Engineer: What is the target?

Analyst: Phosphoheptose isomerase from Myxococcia, possibly one domain of it. The site spans helices, loops and a strand.

Engineer: The target sequence is: MTDFERFTAKYYDDLIDTIRRLDRRALRPVLDVLMTVAERGSTLWIAGNGGSAALADHTACEISKGTHANSEPPIHAVSLTANGPMMTALANDVAYDQVFSRQLEFYLDEGDALLFVSTSGNSPNVLEACRYARKCKAPTIAFVGYQGGELAHLADHVVHAEVDNCGIAEDVLQSVMHVLTQYIEAKRKGGLG

The starting nanobody is: QVQLVESGGGLVQAGGSLRLSCAASGITGEVKSMGWYRQAPGKERELVAGILSSTGSIYYADSVKGRFTISRDNAKNTVYLQMNSLKPEDTAVYYCAAVLLESPNDYYWGQGTQVTVSS

Predicted complex (target, then binder):
């Protein structure tokens, strides 16, 4: 077996193990927050850095479009990483640690909720935004990897892909959003039997 | 009702050690996390070390990594903080906290135990 084949086998073994160890009970509170947002006509704000910003943007798309059914209220999901000018202006004029929390000062309204994607759970801009949301009494959800970081202790609800690999953590956390959006779509369209 | 009782605080010279204990009782639901916080005079309360119940994963603040060790005895619902190589900057009231899965915004706090590190 070559080094590449051995590396690939271990990588996918670790991915499978991480999926198997995921606490599926953690998904129910996330689903409940999404449905409450839908019922209220409020907004889910989503944030993350790097690959987790890509997850945030994709998650906003999946929750809004992917759960759509003509007879059901839309689920408003908006990524705080999607407005490049806002990101650069806040980073340049205020501080990079405040690029998400300052946007929440502009946009967060009663009944809104937060989803933070941070594999380390220690990104300062995510932590600041979570502190702000908590002070405003908005429900907070954390999608984390590794050891969960400070974010896992700060957020109300935690989905923890416990693995020391950023790529595996992101893949597992992305799968959770697919599960939730596909379940909601199927439920709304009467496809769960 | 949930009750947390800290013990083990006191006065110690710099470089010394203390072991804090937190006995939890009255927990009727699943625990999300337990941990140790501290509050120095004029400062906000900060998370020092924490354990997630779901995975057993441990968090340490950067200021205490390598010096402090958190552990728990699930059979006794007791959480410990072993504090080694203490510095005057560690002087604070140390609080044990528990967070339940069903009410994650409602932190249960102990009364606090004073740790004073003299130079």
């Amino acid at each position: 077996m070559t080094d590449f084949e051995r590396f690939t086998a271990k990588y996918y073994d670790d991915l499978i193990d991480t999926i198997r160890r995921l606490d599926r009970r953690a998904l129910r509170p996330v689903l409940d927050v999404l449905m409450t947002v839908a019922e209220r006509g409020s907004t889910l704000w989503i944030a993350g850095n790097g690959g987790s910003a890509a997850l945030a943007d994709h998650t906003a798309c999946e929750i809004s479009k992917g759960t759509h059914a003509n007879s059901e209220p839309p689920i408003h999901a908006v990524s705080l990483t999607a407005n490049g000018p806002m990101m650069t202006a806040l980073a340049n004029d205020v501080a990079y640690d405040q690029v998400f929390s300052r946007q929440l000062e502009f946009y967060l309204d009663e009944g809104d909720a937060l989803l933070f994607v941070s594999t380390s759970g220690n990104s300062p801009n995510v932590l600041e935004a979570c502190r702000y949301a908590r002070k405003c009494k908005a429900p907070t959800i954390a999608f984390v990897g590794y050891q969960g970081g400070e974010l896992a202790h700060l957020a109300d609800h935690v989905v923890h892909a416990e693995v020391d690999n950023c790529g595996i953590a992101e893949d597992v956390l992305q799968s959770v959003m697919h599960v939730l959006t596909q379940y909601i779509e199927a439920k709304r369209k009467g496809g769960l039997g | 009702q949930v009750q947390l009782v800290e013990s083990g605080g006191g006065l110690v010279q710099a470089g010394g050690s203390l072991r804090l204990s937190c006995a939890a009782s009255g927990i009727t639901g699943e625990v999300k996390s337990m941990g140790w916080y501290r509050q120095a005079p004029g400062k906000e309360r900060e998370l020092v070390a924490g354990i997630l119940s779901s995975t057993g994963s441990i968090y340490y603040a950067d200021s205490v990594k390598g010096r402090f060790t958190i552990s728990r005895d699930n059979a006794k619902n007791t959480v410990y903080l072993q504090m080694n190589s203490l510095k005057p900057e560690d002087t604070a009231v140390y609080y044990c906290a528990a967070v339940l899965l069903e009410s994650p915004n409602d932190y249960y706090w102990g009364q606090g135990t004073q740790v004073t590190v003299s130079s």

How do they meet?

Analyst: All structures and outcomes here are computed predictions, judged at the interface, not measurements. Numbering is sequential along each chain, with no antibody scheme. The binder's L47, L52 and Y59 rest against target H153, while K32 and Y107 hydrogen-bond to the backbone there or next door. Binder E30 forms a salt bridge with target R25, and S57 hydrogen-bonds to target Q147 and E162.

Engineer: The first candidate swaps in S53G and I58L, in the binder's CDR2.

Analyst: The pair is computed to be favorable and is kept. Position 53 has no lasting contact and 58 only grazes target Q147, before and after, so contacts don't explain it.

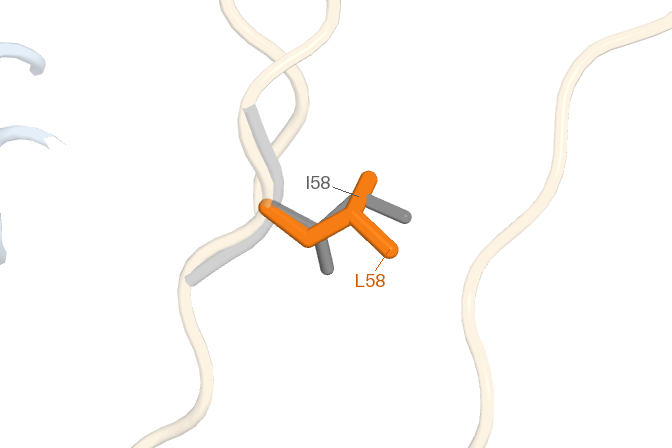
I58L, with no target residue near enough to draw; close-ups show old side chains gray, new ones orange and target residues blue. The close-ups each come from a single predicted structure, whose polar contacts are dashed; only those that persist from model to model count as bonds in the text.

Engineer: What about G50A with Y59M, also in CDR2?

Analyst: A large predicted loss, with no reliable binding pose. Y59 lay against target G149, E150 and H153 and hydrogen-bonded to E150. Methionine lacks its ring and hydroxyl, though alanine could also crowd H153, which G50 skimmed.

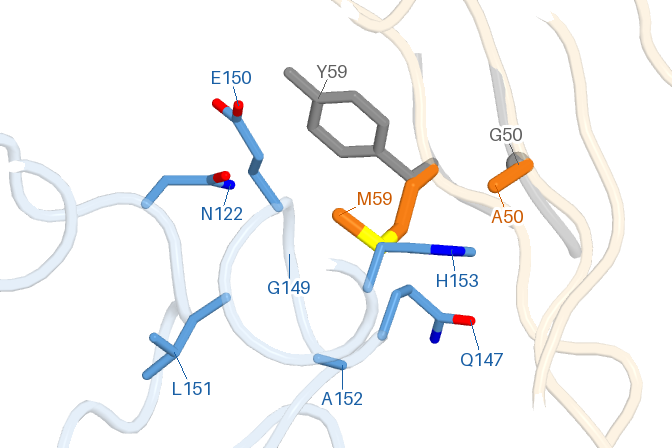
Y59M and G50A, overlaid on the earlier pose, near target G149, E150 and H153.

Engineer: And Y107D in CDR3?

Analyst: It underperforms badly in silico. Tyrosine hydrogen-bonded to the target's H153 backbone, whereas the shorter aspartate merely brushes R134. Binder K32 also loses its bond to that backbone.

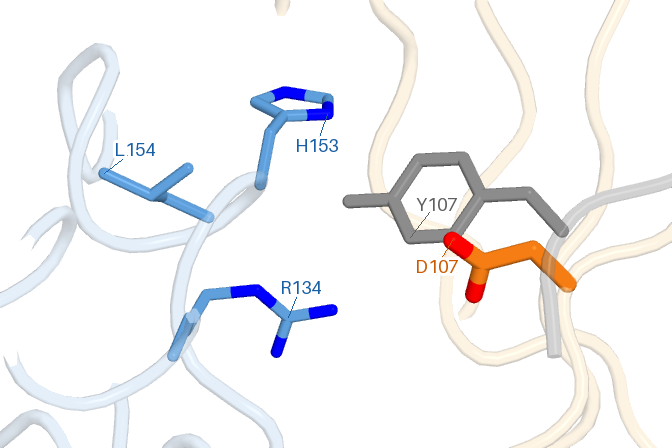
Y107D with target R134, H153 and L154.

Engineer: How does N105R fare, in the same loop?

Analyst: It is a predicted gain and joins the best design so far. Asparagine hardly reached target D156. The long, positive arginine forms a salt bridge with it, lies against P139 and hydrogen-bonds to the K137 backbone.

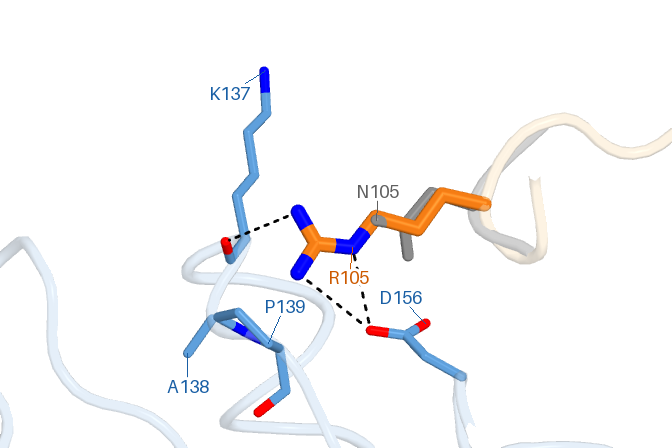
N105R with target K137, P139 and D156.

Engineer: S33M, in CDR1?

Analyst: That is computed to be strongly unfavorable. Serine only grazed target H153, and methionine presses against it. The added contact may be more bulk than this spot accommodates.

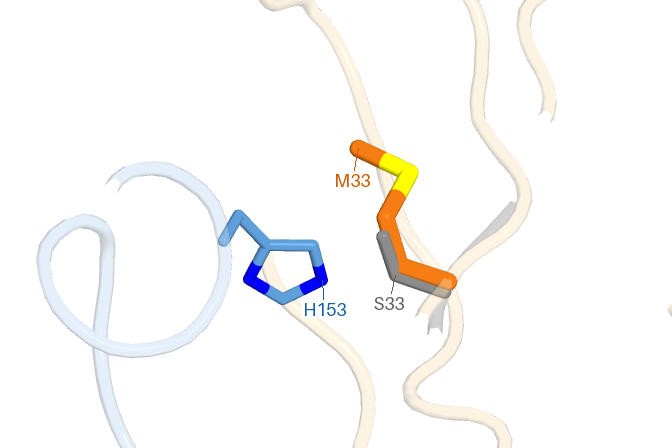
S33M beside target H153.

Engineer: What do L52I and R105P do?

Analyst: They bring a large predicted loss, and the pose becomes uncertain. Binder L52 sat against target A152 and H153, and isoleucine branches differently. Proline lacks arginine's charge and constrains the backbone. Either could be responsible.

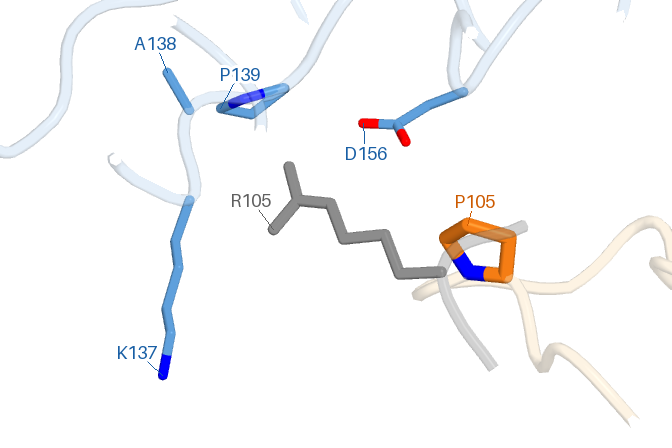
R105P, overlaid on the earlier pose, near target K137, P139 and D156.

Engineer: S103N, in CDR3?

Analyst: It is computed to be about neutral and is not kept. Neither side chain holds a contact with the target, although binder Y59 regains its hydrogen bond to target E150.

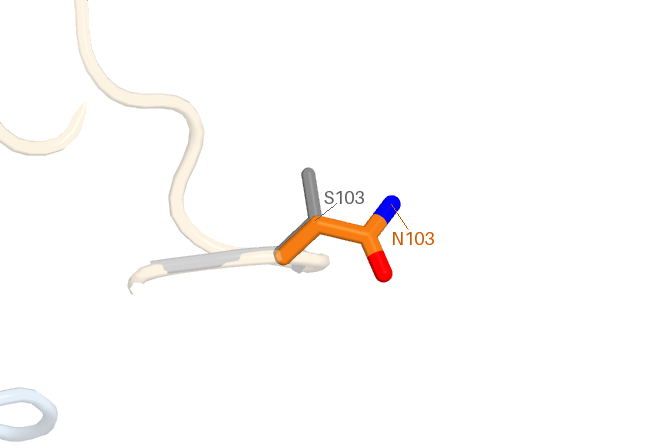
S103N, with no target residue near enough to draw.

Engineer: Next is T55G in CDR2, with R105N.

Analyst: This candidate underperforms in silico. Glycine gives up threonine's hydrogen bond to target H160 and its packing on H160 and E162. Asparagine loses the salt bridge and only skims target R134 and D156. Both plausibly contribute.

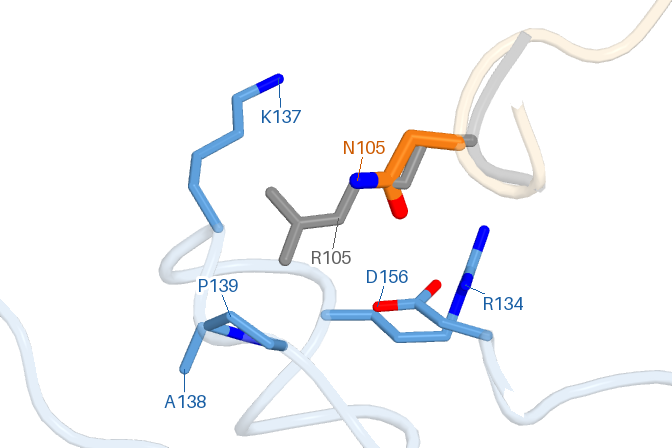
R105N with target R134, K137 and D156.

Engineer: And V31I in CDR1, with R105Q?

Analyst: No clear predicted change, so V31 and R105 stay. Position 31 remains out of steady contact. Glutamine still packs against target D156 and hydrogen-bonds to it, suggesting that polar reach may matter more than charge.

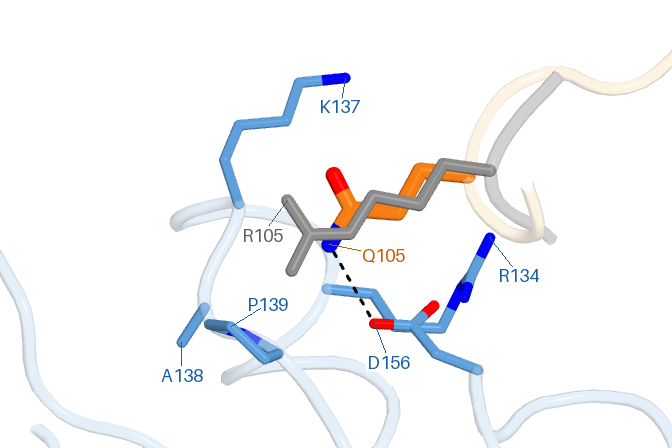
R105Q with target K137, P139 and D156.

Engineer: K32Y together with L52A?

Analyst: They are computed to be highly unfavorable, leaving no trustworthy pose. Lysine hydrogen-bonded to the target backbone at A152, H153 and A155, a job tyrosine seems ill-shaped for. Alanine also removes most of L52's packing surface, so the blame can't be divided.

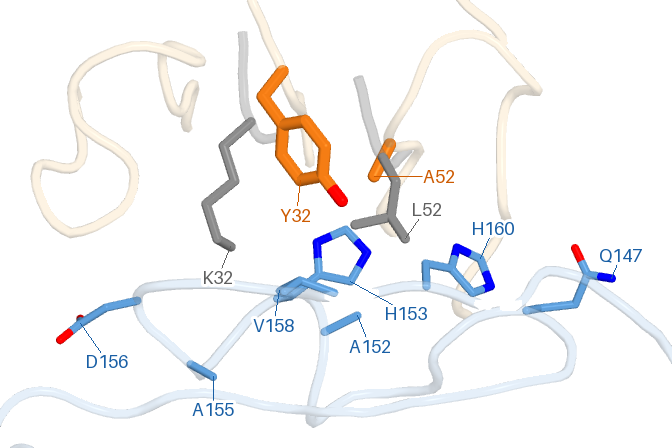
K32Y and L52A, overlaid on the earlier pose, near target A152, H153 and A155.

Engineer: How about I51V in CDR2 and P104T in CDR3?

Analyst: A predicted loss. Position 51 skims target H153 either way. Threonine adds a hydrogen bond to the target's D156 backbone but drops proline's contact with H157, and binder R105 stops packing against D156. Proline may help shape the loop, though the valine could matter too.

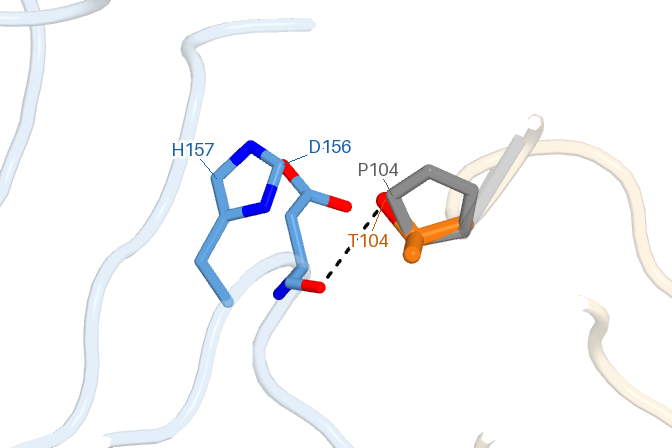
P104T with target D156 and H157.

Engineer: L52V with P104G?

Analyst: The pair underperforms severely in silico, with no dependable pose. Valine shortens the side chain that met target A152 and H153, and glycine removes the ring that met D156 and H157, perhaps loosening CDR3.

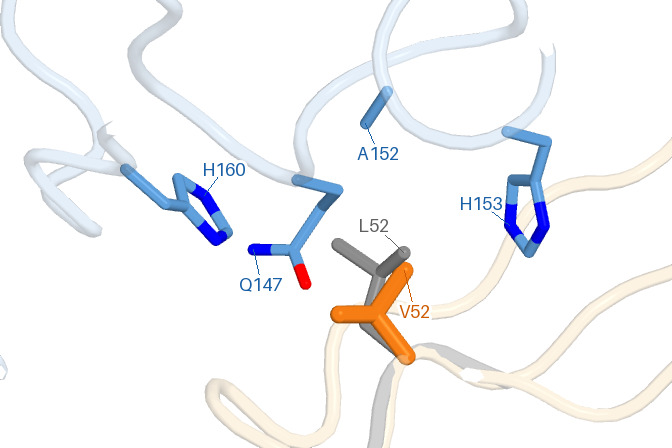
L52V, overlaid on the earlier pose, near target A152 and H153.

Engineer: S33D and M34L, both in CDR1?

Analyst: A large predicted loss. Aspartate packs on and hydrogen-bonds to target H153, while position 34 loses its faint contact there. Binder S57 loses its bond to target Q147, and Y107 its bond to the H153 backbone, so the new contact may displace established ones.

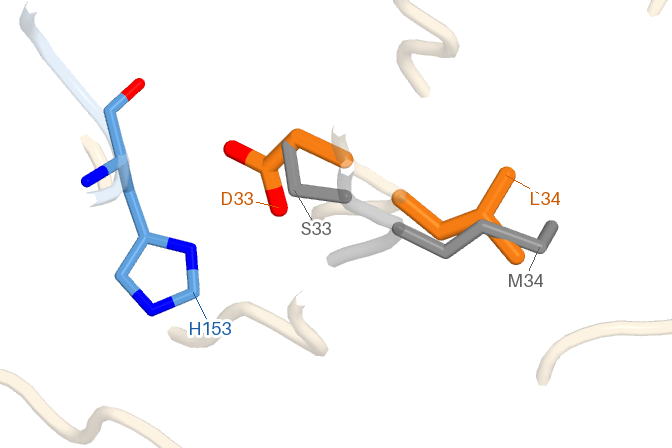
S33D and M34L with target H153.

Engineer: What of L58M and Y59K?

Analyst: They are computed to be very unfavorable, and the pose is unresolved. Binder L58 only brushed target Q147, so I suspect the loss of tyrosine's flat ring over G149, E150 and H153, though that swap isn't isolated.

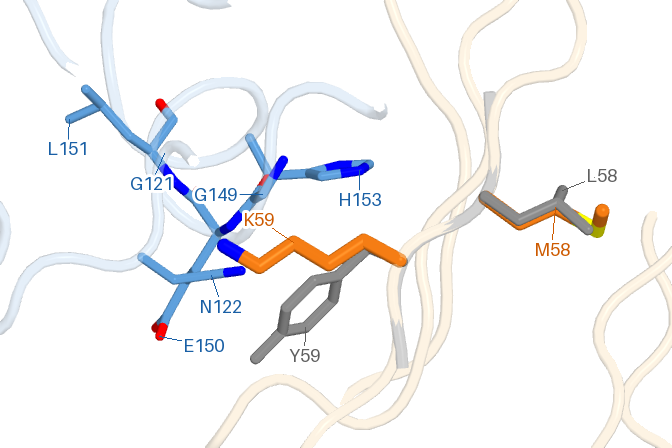
Y59K and L58M, overlaid on the earlier pose, near target G149, E150 and H153.

Engineer: M34L with S54T, in CDR1 and CDR2?

Analyst: This outperforms the best design so far in silico, and both swaps carry forward. Position 34 still grazes target H153, and 54 loses a marginal contact with target D23. Binder S33 gains a hydrogen bond to H153, so the benefit may be indirect. It also casts suspicion on S33D in the earlier pairing.

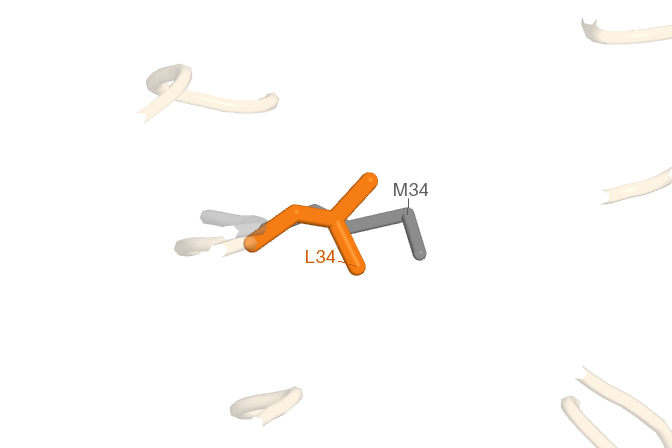
M34L, with no target residue near enough to draw.

Engineer: K32R with I51V?

Analyst: That is computed to be unfavorable. Arginine keeps the bonds to the target backbone at H153 and A155 but loses lysine's bond to A152 and packing on D156, while binder S33 now presses on H153. Arginine's broader tip may fit less well. I51V changes no contact, but it has appeared in another predicted loss.

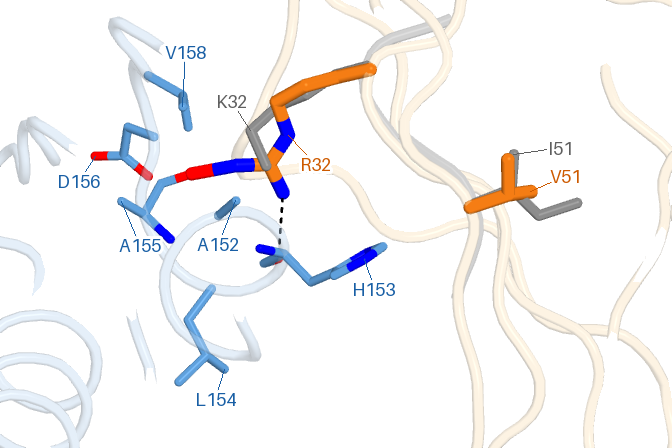
K32R and I51V with target A152, H153, A155 and D156.

Engineer: And L52I with L58K?

Analyst: It underperforms in silico. Isoleucine keeps target A152 but loses H153, while position 58 still just brushes Q147. Leucine's shape probably spans A152 and H153 better, though the lysine may contribute.

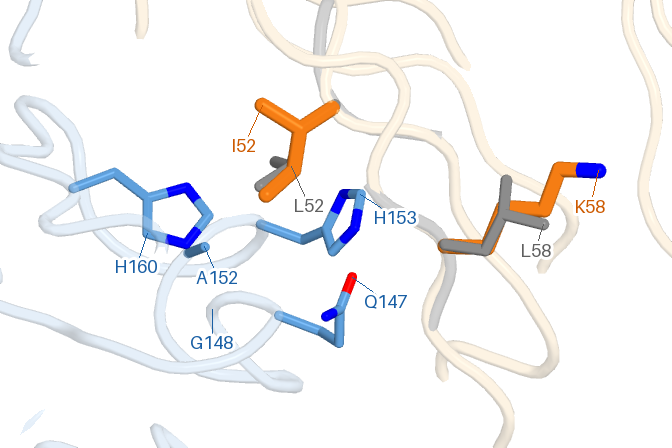
L52I and L58K with target Q147, A152 and H153.

Engineer: Which design is best overall?

Analyst: The one carrying M34L, S53G, S54T, I58L and N105R. It is a large predicted gain over the start, with a confidently modelled interface.

Its sequence is: QVQLVESGGGLVQAGGSLRLSCAASGITGEVKSLGWYRQAPGKERELVAGILGTTGSLYYADSVKGRFTISRDNAKNTVYLQMNSLKPEDTAVYYCAAVLLESPRDYYWGQGTQVTVSS

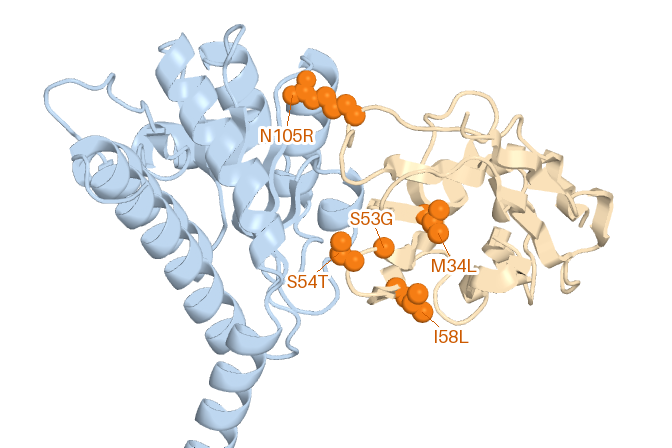
The final complex, target pale blue and binder pale orange, with side chains that differ from the start as orange spheres.

Engineer: So what does this target want from a binder?

Analyst: The predictions favor surrounding target H153. That means leucines at binder positions 47 and 52 and tyrosine at 59 for packing, a small serine at 33, and lysine at 32 and tyrosine at 107 to bond to the target backbone. Near target D156, they favor proline at 104 and a long polar side chain at 105, arginine or possibly glutamine. At the edges, binder E30 meets target R25, and T55 and S57 cover target Q147, H160 and E162.

They disfavor methionine or aspartate at 33, aspartate at 107, and replacing K32, L52, Y59 or P104, although much of that evidence comes from paired swaps. Above all, they favor preserving the network around H153 over adding a contact that disturbs it.